The target is an AsnC family transcriptional regulator from Bacillota.

Target sequence: MSCYFEIETKPDNLSQVTDILYKNDTVTQIYRVTGRDKLHVHAVASSSDEMELFLHNVIDTLPGIVSCSCNTILSRIKDIKGLRL

Starting binder sequence: SSERAQRIADNAEAQVYIGQSILKELGGDDDRPLSFSNGVVADSKQDLLDWMIEQYEQIEDHLDAGDEDAARAILAETDQVLQELAAMA

All structures and binding effects here are model predictions, and experiments might show otherwise.

With D10A + I18V + I22T + E57Y in the binder, affinity for the target will probably decrease sharply. In the starting design, I18 nestles against target Y4, Y31 and H40, I22 meets H40, E57 meets K81, and D10 grazes H42 and V44. The variant cannot be placed reliably on the target. Smaller side chains at 18 and 22 may leave the aromatic patch underfilled, though neither mutation is tested alone.

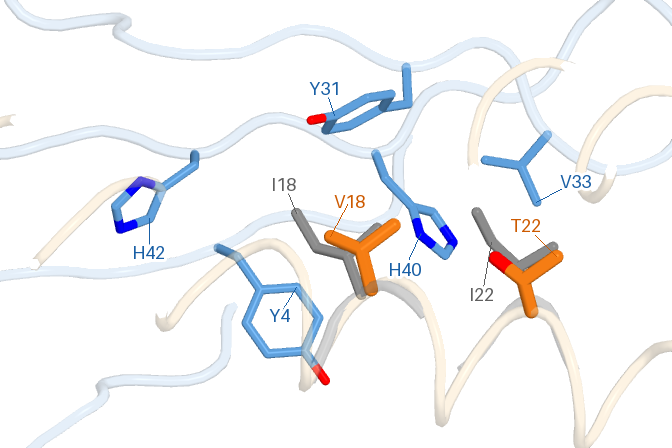
I18V and I22T near target Y4, Y31 and H40, with old side chains gray, new ones orange and target residues blue. In every panel, a dashed line is a polar contact in that particular model; the text goes by what most predictions agree on, which may be fewer bonds.

K45R + A89R renders the binder less potent in the prediction. Position 45 only brushes target L85 either way, while 89 trades faint contact with V33 and R36 for faint contact with T34 and G35. Elsewhere, binder A86 gains a backbone hydrogen bond, but R7 leaves target T28, E13 leaves I80, and D50 loses its salt bridge to R84. The starting design remains the best.

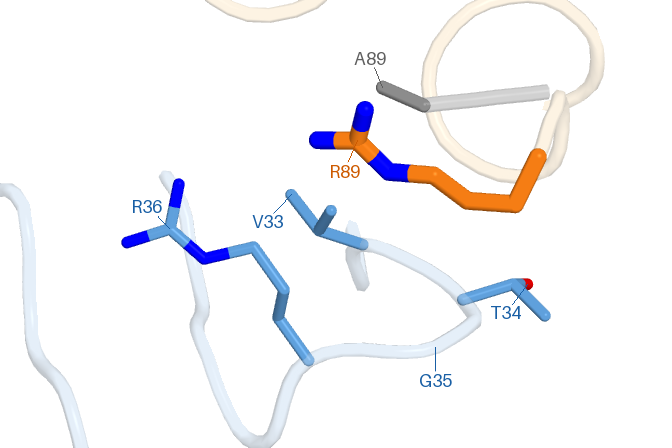
A89R near target V33, T34, G35 and R36, with the old binder laid onto the new pose.

The binder with Y17M + Q20R + Y56W + E60Q should bind more avidly than the starting design. Y17 lies against target I73, I80 and L83, whereas M17 turns to Y4. The larger W56 keeps target I80 and also reaches I77 and K81, plausibly burying more nonpolar surface. R20 preserves the contact with target L83 and the hydrogen bond to the R84 backbone, and position 60 stays clear of the target. The mutations carry forward together.

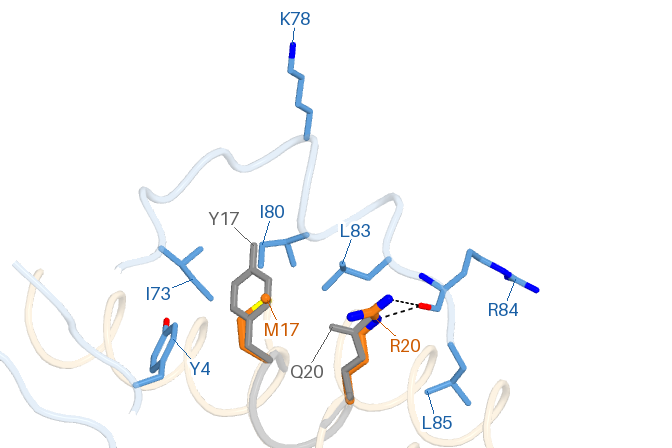
Y17M and Q20R near target Y4, I73, I80, L83 and R84.

For the N11D + E13T variant, the predicted affinity improves. Like asparagine, D11 hydrogen-bonds to target T28 and H42 and, through its backbone, to Q29. Its charge may strengthen this network without altering the fit. Position 13 moves from target I80 to I73, a nonpolar neighbor suited to threonine's methyl group, and binder S21 regains a hydrogen bond to target E6 lost in the previous design. This becomes the best design so far.

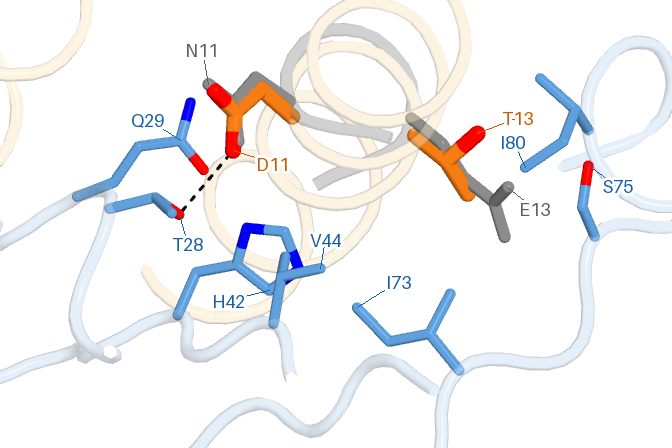
N11D and E13T near target T28, Q29, H42, I73 and I80.

In the event of D11Y + D79P + L82M, affinity will probably fall steeply. Y11 rests against target T28 and Q29 but lacks aspartate's side-chain hydrogen bonds. P79 gives up the hydrogen bond to target Y31, and proline may also distort the third helix. M82 meets Y31 much as leucine does, so the lost polar contacts are the likelier cause.

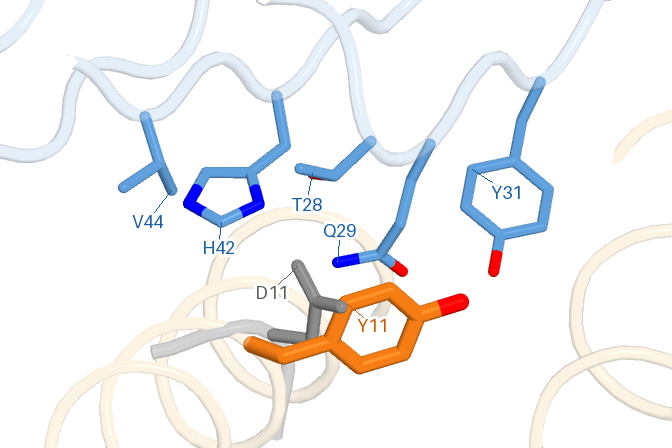
D11Y near target T28, Q29 and H42.

Q6R + D10L + E54D is predicted to render the binder more potent. Q6 has no lasting contact, but the longer R6 hydrogen-bonds to the backbone of target A45. L10 keeps aspartate's contact with target S2 and adds V44, a natural partner for a nonpolar side chain. Position 54 stays off the interface. Either new contact could account for the gain, and all three mutations join the best design so far.

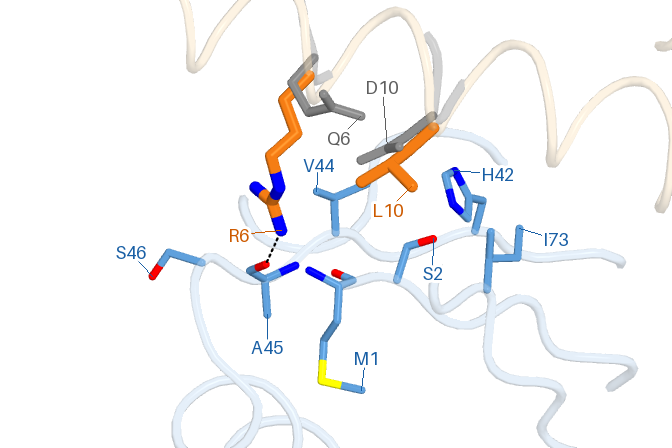
D10L and Q6R near target S2, V44 and A45.

The binder with A14L + E25Q + A87R should bind far less avidly than the best design so far. No dependable complex emerges, so only the old contacts offer clues. A14 sits against target H42, where leucine may not fit. E25 forms a salt bridge with target K38, which neutral glutamine cannot, and hydrogen-bonds to H40. A87 only skims target R32 and T34.

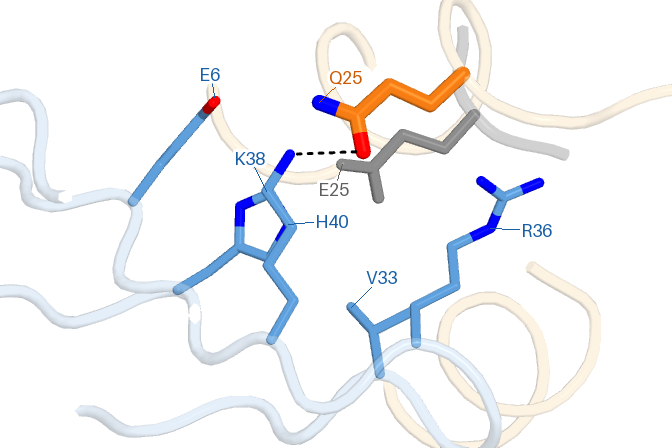
E25Q near target E6, R36, K38 and H40.

For the I18M + K24R + E25A + Q83M variant, the computed affinity declines greatly. M18 extends its reach to target Q29, V41 and H42, and R24 keeps L85. However, A25 loses the links to target K38 and H40, and M83 loses the hydrogen bond to the I30 backbone. Broader packing does not appear to compensate for these polar interactions.

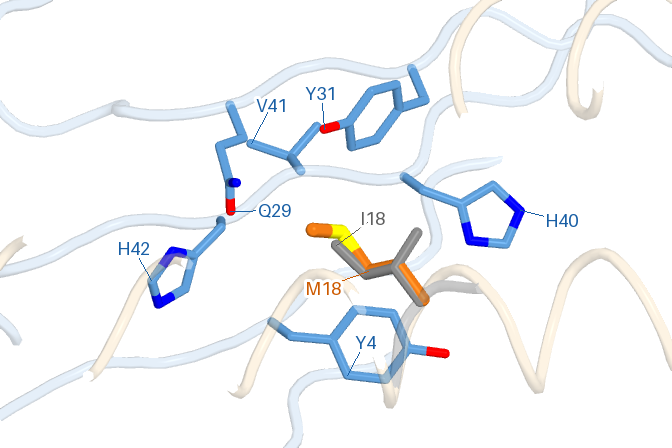
I18M near target Y4, Q29, Y31, H40, V41 and H42.

With D11Q + R20M + L75T, affinity will probably drop substantially. Q11 is polar, but perhaps too long to reproduce the hydrogen bonds to target T28 and H42. M20 retains target L83 but cannot donate arginine's hydrogen bond to the R84 backbone. T75 loses a marginal contact with target Q29, and binder M17, K24 and I53 also lose packing.

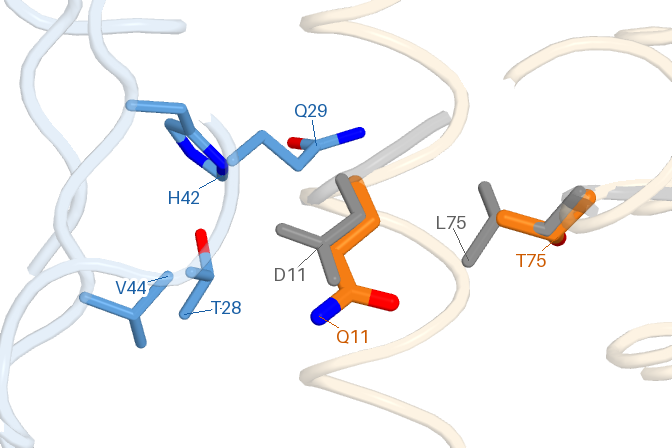
D11Q and L75T near target T28, Q29 and H42.

A14S + K24M + I53Y + A86H renders the binder much less potent, according to the prediction. The original residues meet target H42, L85, I80 and the Y31/V33 pair, respectively. The variant has no trustworthy bound arrangement, leaving the cause open, though rings at 53 and 86 may crowd sites that accommodate smaller groups.

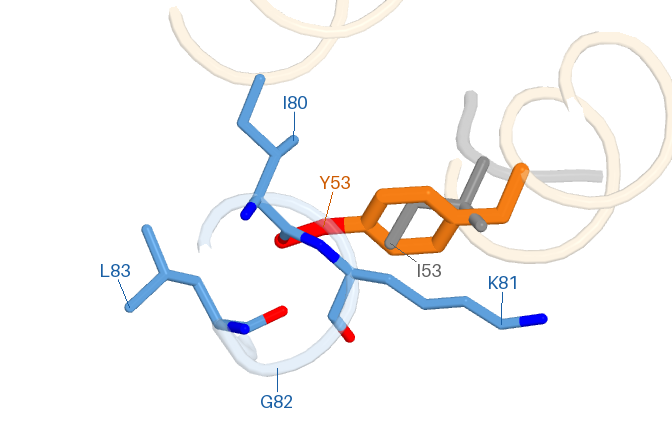
I53Y near target I80, K81 and L83.

The binder with D11S + K24A + E25K should bind much less avidly than the best design so far. S11 keeps only the backbone hydrogen bond to target Q29, and A24 scarcely reaches L85. The charge reversal at 25 turns an unfavorable approach to target E6 into a salt bridge, but puts like charges together at K38 and forfeits the bond to H40. That may be a poor exchange, although the other losses confound it.

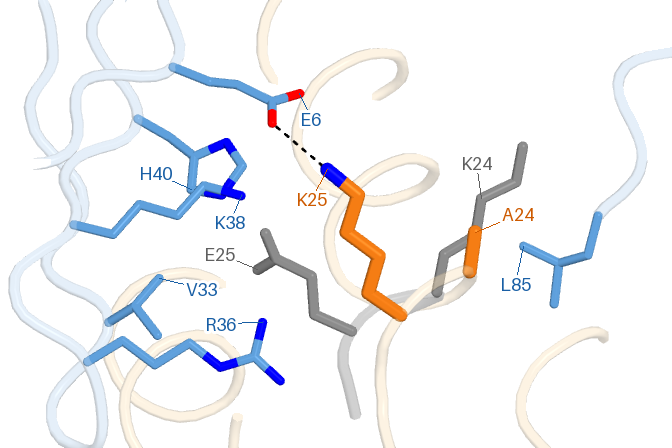
E25K and K24A near target E6, K38, H40 and L85.

For the D11E + A87L variant, the modelled affinity declines. Position 87 stays on the fringe of target R32 and T34, while binder A86 slips off Y31. E11 preserves the negative charge yet loses the hydrogen bonds to target T28 and H42. Since asparagine makes those bonds too, length and geometry seem to matter more here than charge.

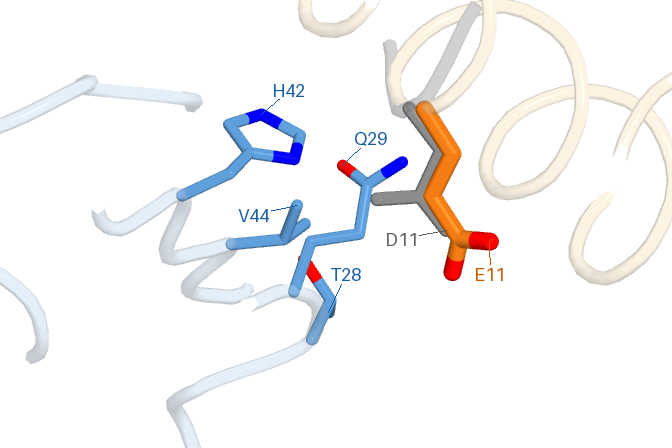
D11E near target T28, Q29 and H42.

In the event of D11E + T13S + L49F + I53V, affinity will probably decrease markedly. E11 again misses its side-chain hydrogen bonds, S13 loosens the contact with target I73, and V53 falls short of I80. F49 adds target L83 to R84 and L85, but binder Q46 loses its hydrogen bond to the L85 backbone. Trimming positions 13 and 53 may compound the loss at 11.

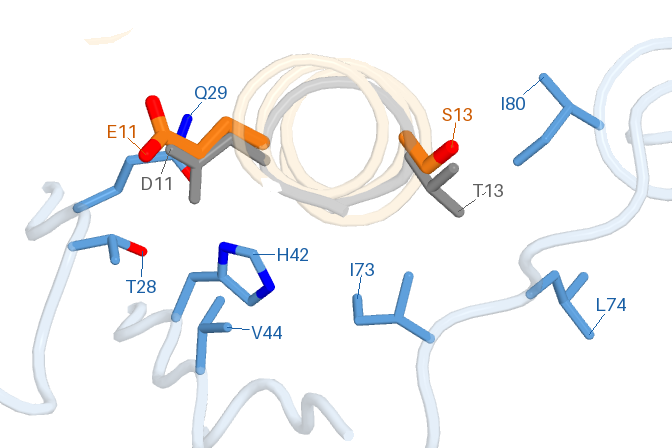
D11E and T13S near target T28, H42, I73 and I80.

E3Q + S21R + K45E + L49S is expected to render the binder far less potent. R21 abandons serine's hydrogen bond to target E6 and, despite its opposite charge, finds no stable partner. Small, polar S49 loses leucine's packing against target R84 and L85, while positions 3 and 45 are marginal before and after. The binder shifts, and its R20 and K24 lose interactions with the same target tail, suggesting that L49 helps hold this segment.

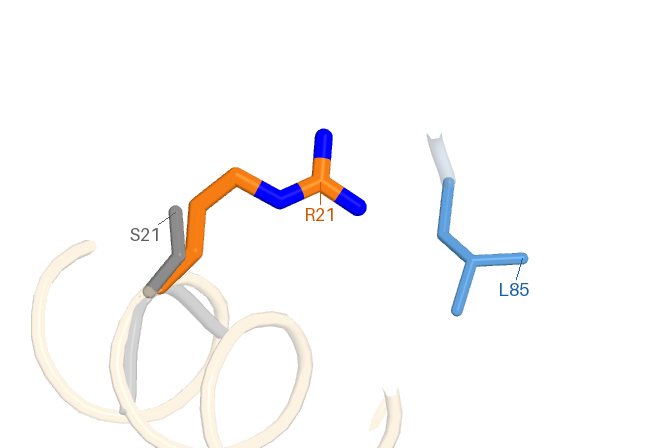
S21R and target L85, with the old binder laid onto the new pose.

The binder with E3A + R6E + Q83D should bind less avidly than the best design so far. Position 3 has no persistent contact in either form. E6 in the binder cannot donate arginine's hydrogen bond to the target A45 backbone, and the shorter D83 keeps target Y31 but loses the bond to the I30 backbone. Both positions appear to favor a long hydrogen-bond donor.

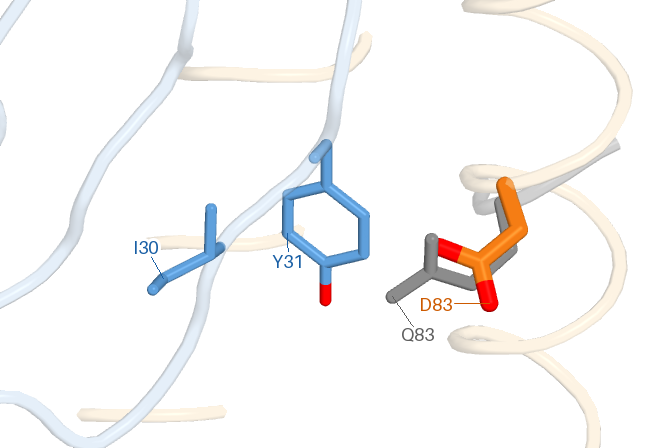
Q83D near target I30 and Y31.

For the L10F + I22Y + E25F variant, the predicted affinity declines sharply. No credible binding mode is found. Aromatic rings may overfill the sites where L10 meets target S2 and V44 and I22 meets H40, and phenylalanine cannot replace the salt bridge from binder E25 to target K38.

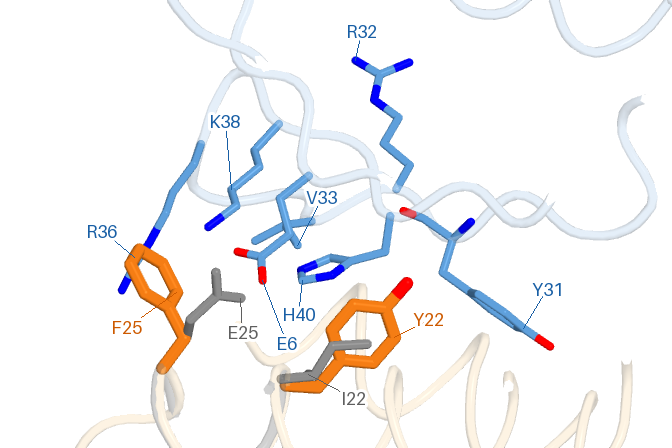
E25F and I22Y near target E6, R36, K38 and H40, with the variant laid onto the earlier design's pose.

The best design overall carries Q6R + D10L + N11D + E13T + Y17M + Q20R + E54D + Y56W + E60Q. It is predicted to bind far better than the starting design, with a confidently modelled interface.

Final binder sequence: SSERARRIALDATAQVMIGRSILKELGGDDDRPLSFSNGVVADSKQDLLDWMIDQWEQIQDHLDAGDEDAARAILAETDQVLQELAAMA

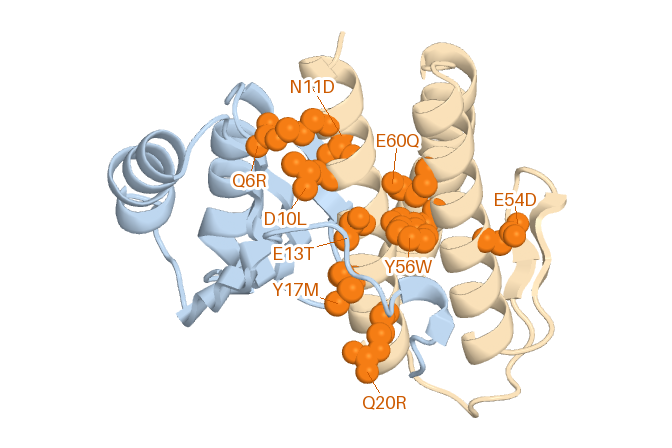
The final complex, with the target pale blue, the binder pale orange and the side chains that differ from the start as orange spheres.

The predictions favor a first helix that matches the target's strands in both size and polarity, although mutations always come in groups and individual preferences remain inferences. Binder position 11 suits a short hydrogen-bonding side chain, with aspartate in the best design, facing target T28 and H42. Position 25 suits glutamate beside target K38 and H40. Between them, small A14 and S21 and medium-sized, nonpolar M17, I18 and I22 fit the surface around target Y4, E6, Y31, H40 and H42, with L10 nearby on V44.

The target's tail, from I80 to L85, favors nonpolar bulk from binder L49, I53 and W56, along with the long side chain of K24. Binder R6, R20 and Q83 supply donors to exposed target backbone, and D79 hydrogen-bonds to target Y31. The predictions disfavor designs that change the length of residue 11, remove the charge at 25, drop these donors, shrink the nonpolar contacts, or place bulky groups at 14 and 22.